# Designing a minibinder for Si:ch211-114l13.9

The target is Si:ch211-114l13.9 from Cyprininae, or possibly one domain of it.

Target sequence: MATTEIAILDALKELLEKELKDFKWHLSNGGTQYSSIPRGTLESADRHDTVTIMVQQYRSSDAGKIAVRVLRKIDQNELADQLKIKLQEALEKGSRQCL

Starting binder: SEAERIRAMKKRLYPEIDILMERLVAEFKAKGLPLTQDDINEGFTALEDIVDKADDEEAARREMMRKLREMRAKLLAKKLAQ

The two are predicted to dock like this:
Amino acid sequence: MATTEIAILDALKELLEKELKDFKWHLSNGGTQYSSIPRGTLESADRHDTVTIMVQQYRSSDAGKIAVRVLRKIDQNELADQLKIKLQEALEKGSRQCL
Amino acid sequence: SEAERIRAMKKRLYPEIDILMERLVAEFKAKGLPLTQDDINEGFTALEDIVDKADDEEAARREMMRKLREMRAKLLAKKLAQ
């Protein structure tokens, strides 16, 4: 599992079951902001499944950005901030290693 | 504390990003020029960056509106050139 997927998973592990349910609801109801994942696909998804499904649907870089947005929609701003920091750190390490 | 003030300010400002972006997306859809996921992500990133660095709520709202107008103009020009 790539660094981005691990970061998203770590954030989802901090959610209570009903907060995870709210998170998945927003993935099924992206409206015009991002493509919705079918509710049937997410209904029985655990936290690991949810990350896998997001990456398949959105690609890794977009999945991270969408996860941060959804965490803010469910009023999890501190988790969203922590995830954003981890994603930025992963990008910096990748760039440094490529140099 | 100053940290608590800024956290409260950001809690009020982040939902405004959703409102502004929903309006922008709806505007371009109504024009028949729907935004791509990349367009939407760039818009969110630009507005989030303003909120992330904000220390004055009124100033942040003015910057967000200015940035939104700038993005709208650029996106419209880009779409019409195609």
């Amino acid at each position: 599992m790539a660094t981005t997927e691990i970061a998203i998973l770590d954030a989802l592990k901090e959610l209570l079951e009903k907060e995870l349910k709210d998170f998945k609801w927003h993935l099924s109801n992206g409206g015009t902001q991002y493509s919705s994942i079918p509710r049937g696909t997410l209904e029985s998804a655990d936290r690991h499944d949810t990350v896998t499904i997001m990456v398949q649907q959105y690609r890794s870089s977009d999945a991270g950005k969408i996860a941060v947005r959804v965490l803010r929609k469910i009023d999890q701003n501190e988790l969203a901030d922590q995830l954003k920091i981890k994603l930025q750190e992963a990008l910096e390490k990748g760039s440094r290693q490529c140099l | 504390s100053e940290a608590e003030r800024i956290r409260a300010m950001k809690k009020r400002l982040y939902p405004e990003i959703d409102i502004l972006m929903e309006r922008l997306v709806a505007e371009f859809k109504a024009k028949g020029l729907p935004l791509t996921q990349d367009d939407i992500n760039e818009g969110f990133t630009a507005l989030e960056d303003i909120v992330d660095k904000a220390d004055d709520e009124e100033a942040a709202r003015r910057e967000m509106m200015r940035k939104l107008r700038e993005m709208r103009a650029k996106l419209l020009a880009k779409k019409l050139a195609q």

All structures and binding changes described here are computed predictions, not experimental observations.

## Step 1

What does changing F to W at position 44, in the binder's second helix, do?

Result: The mutation is predicted to be beneficial and is kept. Both rings rest against target Q33 and R69, but binder E48 gains packing and a salt bridge with target R72. The larger ring may seat the helix more favorably.

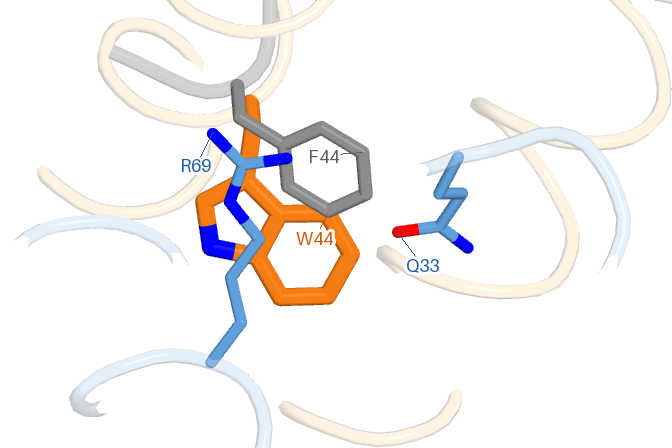
F to W at position 44, with the old side chain gray, the new one orange, and target Q33 and R69 blue. Here and below, any dashes link polar atoms that lie close in one sampled model; a bond that most other predictions lack is treated as absent in the text.

## Step 2

How does W to Y at position 44 compare with the best design so far?

Result: It is expected to reduce affinity, so W stays. Tyrosine keeps the same neighbors and adds a hydrogen bond to target Q33, but binder E48 loses target R72, and binder K11 stops packing against target D75. These losses may outweigh the new bond.

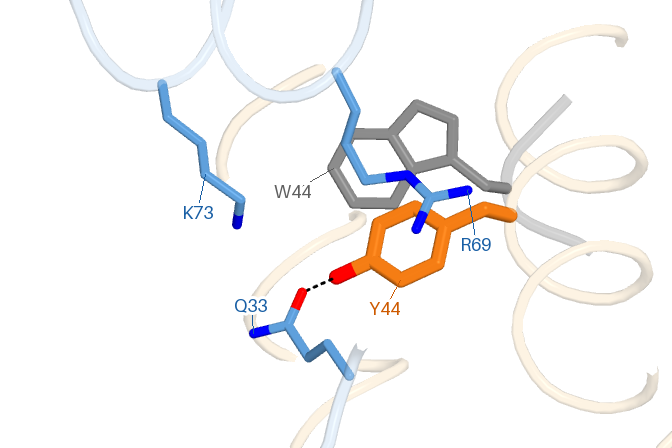
W to Y at position 44, near target Q33, R69 and K73.

## Step 3

What follows from Y to F at position 14, in the binder's first helix?

Result: The change is predicted to be neutral and is not kept. The ring still lies against target R72 and N77, suggesting that the lost hydrogen bond to R72 contributes little.

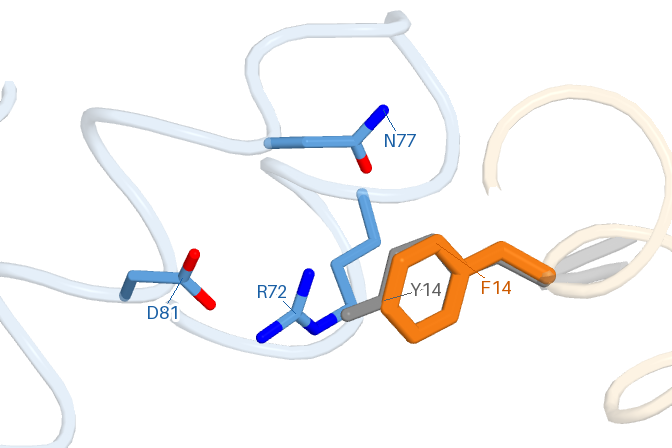
Y to F at position 14, beside target R72, N77 and D81.

## Step 4

What happens with E to N at position 48, in the second helix?

Result: This variant is far less likely to bind, by the model, and is dropped. Binder E48 forms salt bridges with target R72 and K84, which the shorter, uncharged asparagine cannot make. That may explain the decline, though the variant cannot be placed reliably on the target.

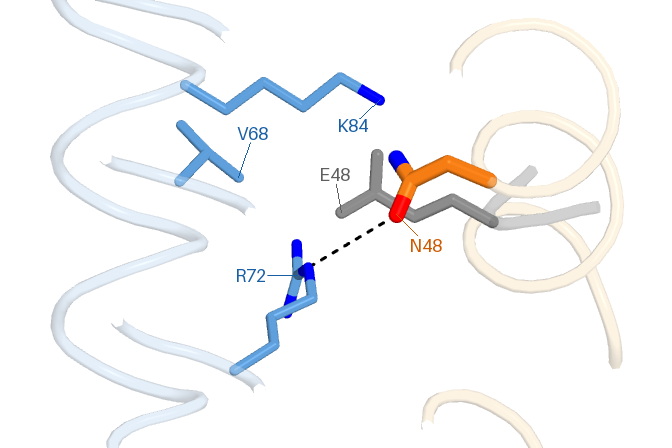
E to N at position 48, with target V68, R72 and K84.

## Step 5

How does N to D at position 41, also in the second helix, fare?

Result: It is predicted to be deleterious, and N remains. Binder N41 hydrogen-bonds to target D62 and R69 and leans on K65. Aspartate forms salt bridges with both basic residues, but probably pays for bringing a negative charge close to target D62.

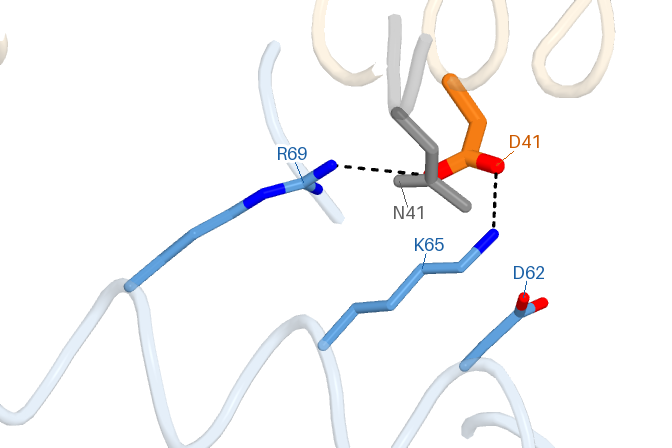
N to D at position 41, among target D62, K65 and R69.

## Step 6

What about the neighboring mutation, I to Q at position 40?

Result: A weaker binder is expected, so isoleucine stays. Packing against target Q33 gives way to hydrogen bonds with the backbone of target T32 and Q33. Nonpolar contact seems to be worth more here.

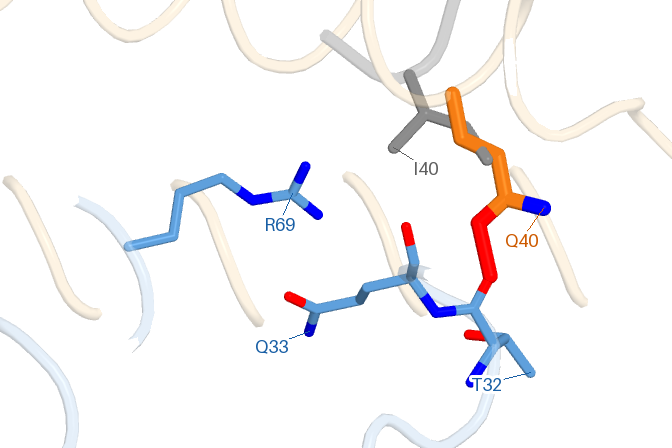
I to Q at position 40, near target T32, Q33 and R69.

## Step 7

What is the effect of Y to E at position 14?

Result: The mutation is expected to reduce affinity sharply and is discarded. It removes the ring that meets target R72 and N77, and no dependable binding arrangement emerges. A charge complementary to that arginine is apparently no substitute for an aromatic surface.

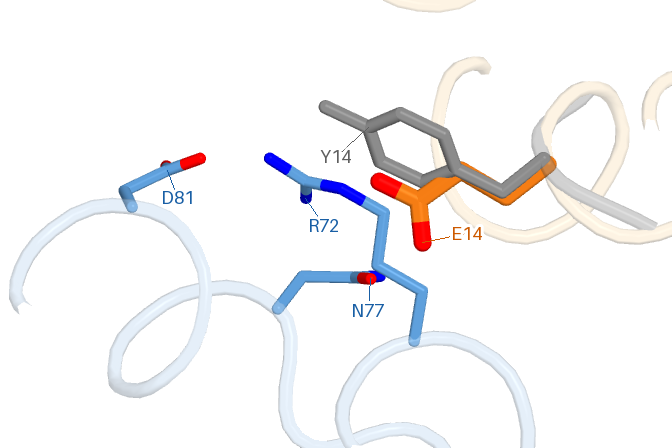
Y to E at position 14, overlaid on the earlier design's pose, with target R72, N77 and D81.

## Step 8

How does the binder respond to T to D at position 45, in its second helix?

Result: This is expected to enhance affinity and gives the best design so far. Threonine has no lasting target contact, whereas aspartate forms a salt bridge with target K65. That pairing seems to outweigh the contacts lost between binder W44 and target Q33, and between binder D49 and target K84.

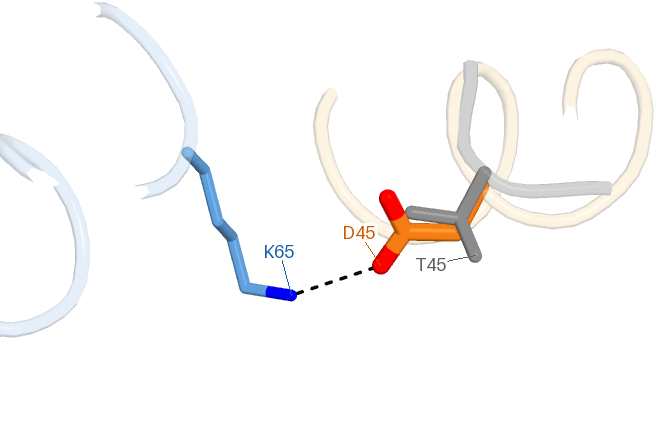
T to D at position 45, beside target K65.

## Step 9

What does N to Q at position 41 do?

Result: By the model, binding becomes less likely, so N is retained. The longer amide still hydrogen-bonds to target R69 and reaches the backbone of Q33, but gives up target D62 and K65. Side-chain length appears to matter here.

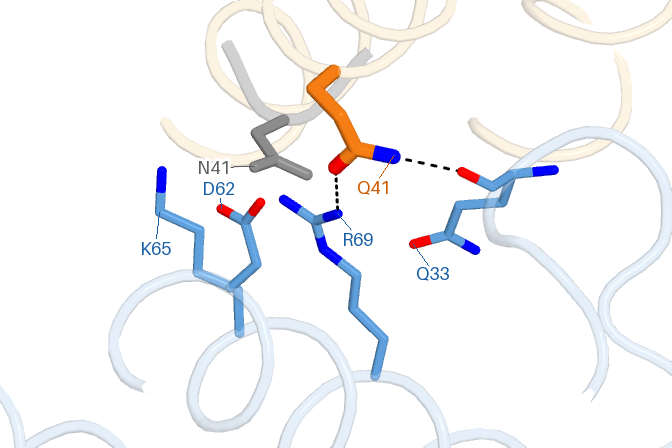
N to Q at position 41, with target Q33, D62, K65 and R69.

## Step 10

What comes of E to R at position 48?

Result: The charge reversal is predicted to be deleterious and is set aside. The salt bridges to target R72 and K84 disappear, and the binder sits differently, with its R48 against target E43 and near the like-charged R39. Repulsion from the original basic partners may drive the move.

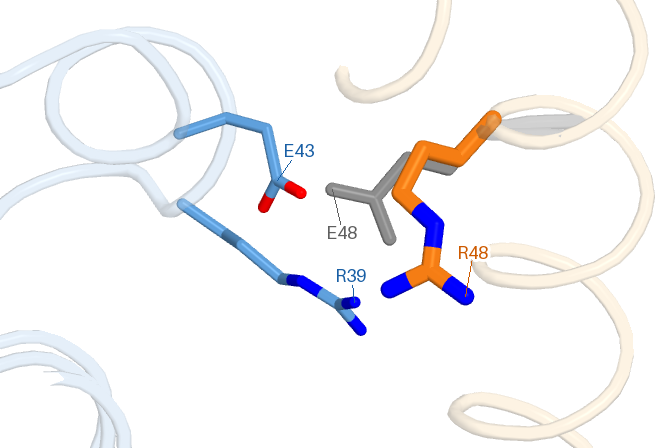
E to R at position 48, with the old binder overlaid on the new pose, near target R39 and E43.

## Step 11

How does K to R at position 10, in the first helix, turn out?

Result: The variant is expected to be a stronger binder and becomes the best design so far. Lysine has no consistent partner, while arginine's broad charged tip pairs with target D81. Binder E22 also gains contacts with target T32 and Q33, which may help, although binder Q37 leaves target Y34.

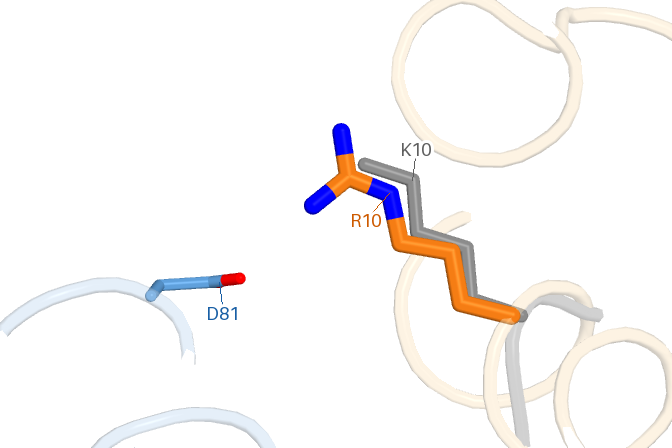
K to R at position 10, beside target D81.

## Step 12

What happens with Y to K at position 14?

Result: It is predicted to be strongly deleterious and is rejected. Lysine still touches target R72, but puts like charges together and loses target N77. The salt bridge from binder R10 to target D81 also breaks. Repulsion and loss of the ring probably both contribute.

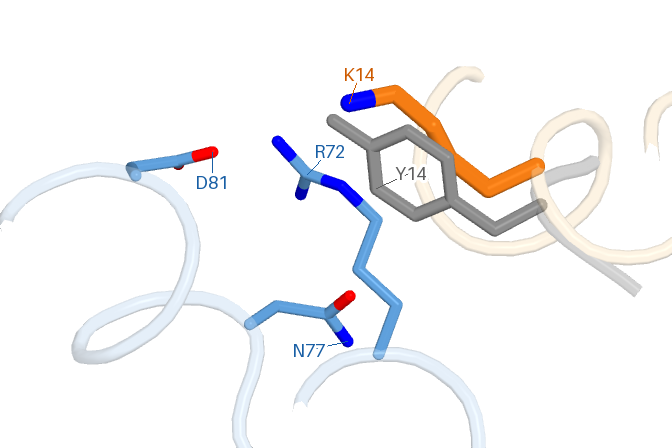
Y to K at position 14, near target R72, N77 and D81.

## Step 13

With binder R10 and D45 in place, how does W to Y at position 44 fare?

Result: A much weaker binder is expected, and W stays. Tyrosine keeps target R69 and adds packing and a hydrogen bond with Q33. However, binder D18 and E22 lose hydrogen bonds to target Q33 and T32, respectively. As in step 2, the cost seems to arise elsewhere in the interface.

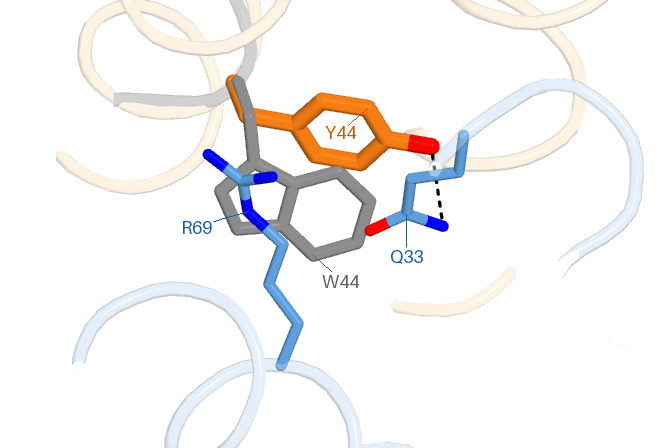
W to Y at position 44, with target Q33 and R69.

## Step 14

What does N to D at position 41 do in this background?

Result: The model makes binding far less likely, so N remains. Aspartate pairs with target R69 but again sits near the acidic D62, and binder D45 loses its salt bridge to target K65. A neutral amide, able to donate and accept hydrogen bonds, probably suits these mixed charges better.

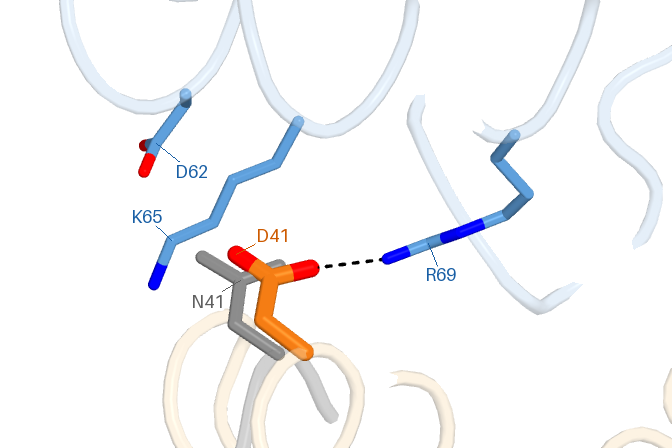
N to D at position 41, near target D62, K65 and R69.

## Step 15

What follows from I to T at position 40?

Result: Affinity is expected to fall greatly, and the mutation is dropped. The smaller threonine loses the packing against target Q33 and only grazes T32. The binder's second helix gains salt bridges, but its R10, K11 and Y14 all lose contacts. Together with step 6, this suggests a need for nonpolar bulk.

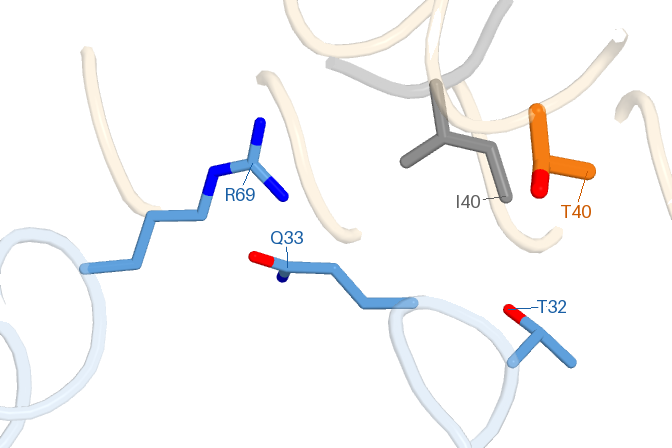
I to T at position 40, with target T32, Q33 and R69.

## Step 16

How does E to K at position 22, in the first helix, affect binding?

Result: It is predicted to be highly deleterious, so E stays. Glutamate hydrogen-bonds to target T32 and Q33, including the T32 backbone, whereas lysine merely rests against T32. This loop may prefer a hydrogen-bond acceptor, which the lysine side chain lacks.

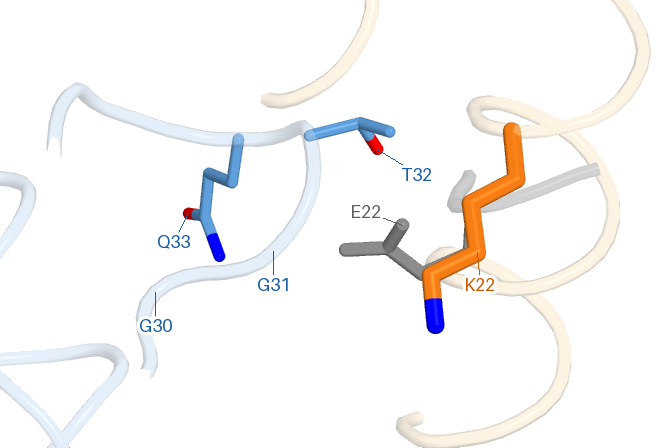
E to K at position 22, beside target G30, G31, T32 and Q33.

## Step 17

What does Y to F at position 14 do in the best design so far?

Result: It is expected to enhance affinity and is carried forward. The ring keeps its packing against target R72 and N77 without the hydrogen bond. Binder D18 gains a hydrogen bond to target Q33, while binder E22 and E48 lose some contacts. These shifts do not clearly explain why the outcome differs from step 3.

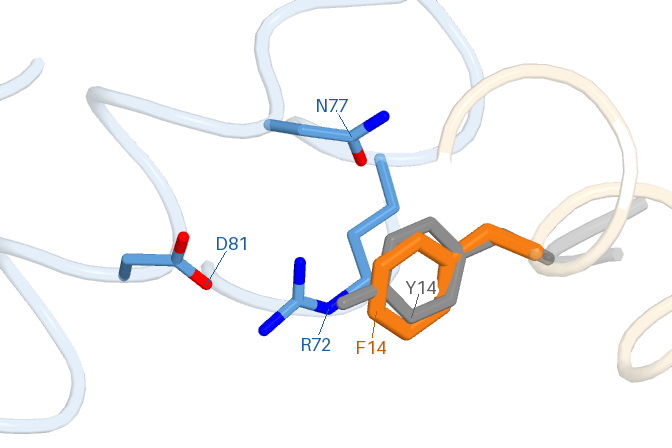
Y to F at position 14, with target R72, N77 and D81.

## Step 18

What is the effect of Q to E at position 37, in the second helix?

Result: The variant is less likely to bind, by the model, and is not kept. Glutamine hydrogen-bonds to the backbone of target Q33 and lies against D62. Glutamate gains a salt bridge with target R59, but the lost backbone bond and repulsion from target D62 probably cost more.

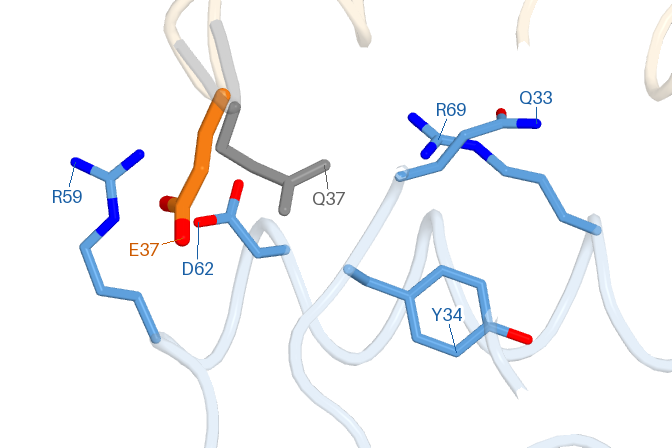
Q to E at position 37, near target Q33, R59 and D62.

## What this target wants from a binder

The best design overall carries K to R at position 10, Y to F at position 14, F to W at position 44 and T to D at position 45. It is expected to be a much stronger binder than the starting design, and its interface is modelled with confidence.

Final binder: SEAERIRAMRKRLFPEIDILMERLVAEFKAKGLPLTQDDINEGWDALEDIVDKADDEEAARREMMRKLREMRAKLLAKKLAQ

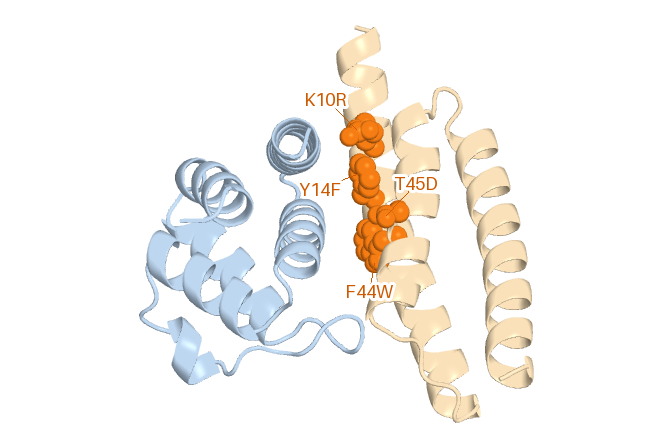
The final complex, with the target pale blue, the binder pale orange, and side chains that differ from the start as orange spheres.

For packing, the predictions favor an aromatic ring at binder position 14, against target R72 and N77, with F preferred in the final background. They also favor I at position 40, against target Q33, and W at position 44, against target R69.

Around these, they favor complementary charges: binder R10 for target D81, binder D45 for target K65, and binder E48 for target R72 and K84. Binder K11, D18, D38 and D52 also form modelled salt bridges, but no step tests them. At position 22, near the target's T32 loop, E is preferred to K.

Beside target D62, the predictions favor the neutral amides Q37 and N41 on the binder. They disfavor acids at those positions, even ones that add salt bridges, and a longer amide at 41. They also weigh against a charge at binder position 14, polar replacements at 40, tyrosine at 44 and loss of the acid at 48.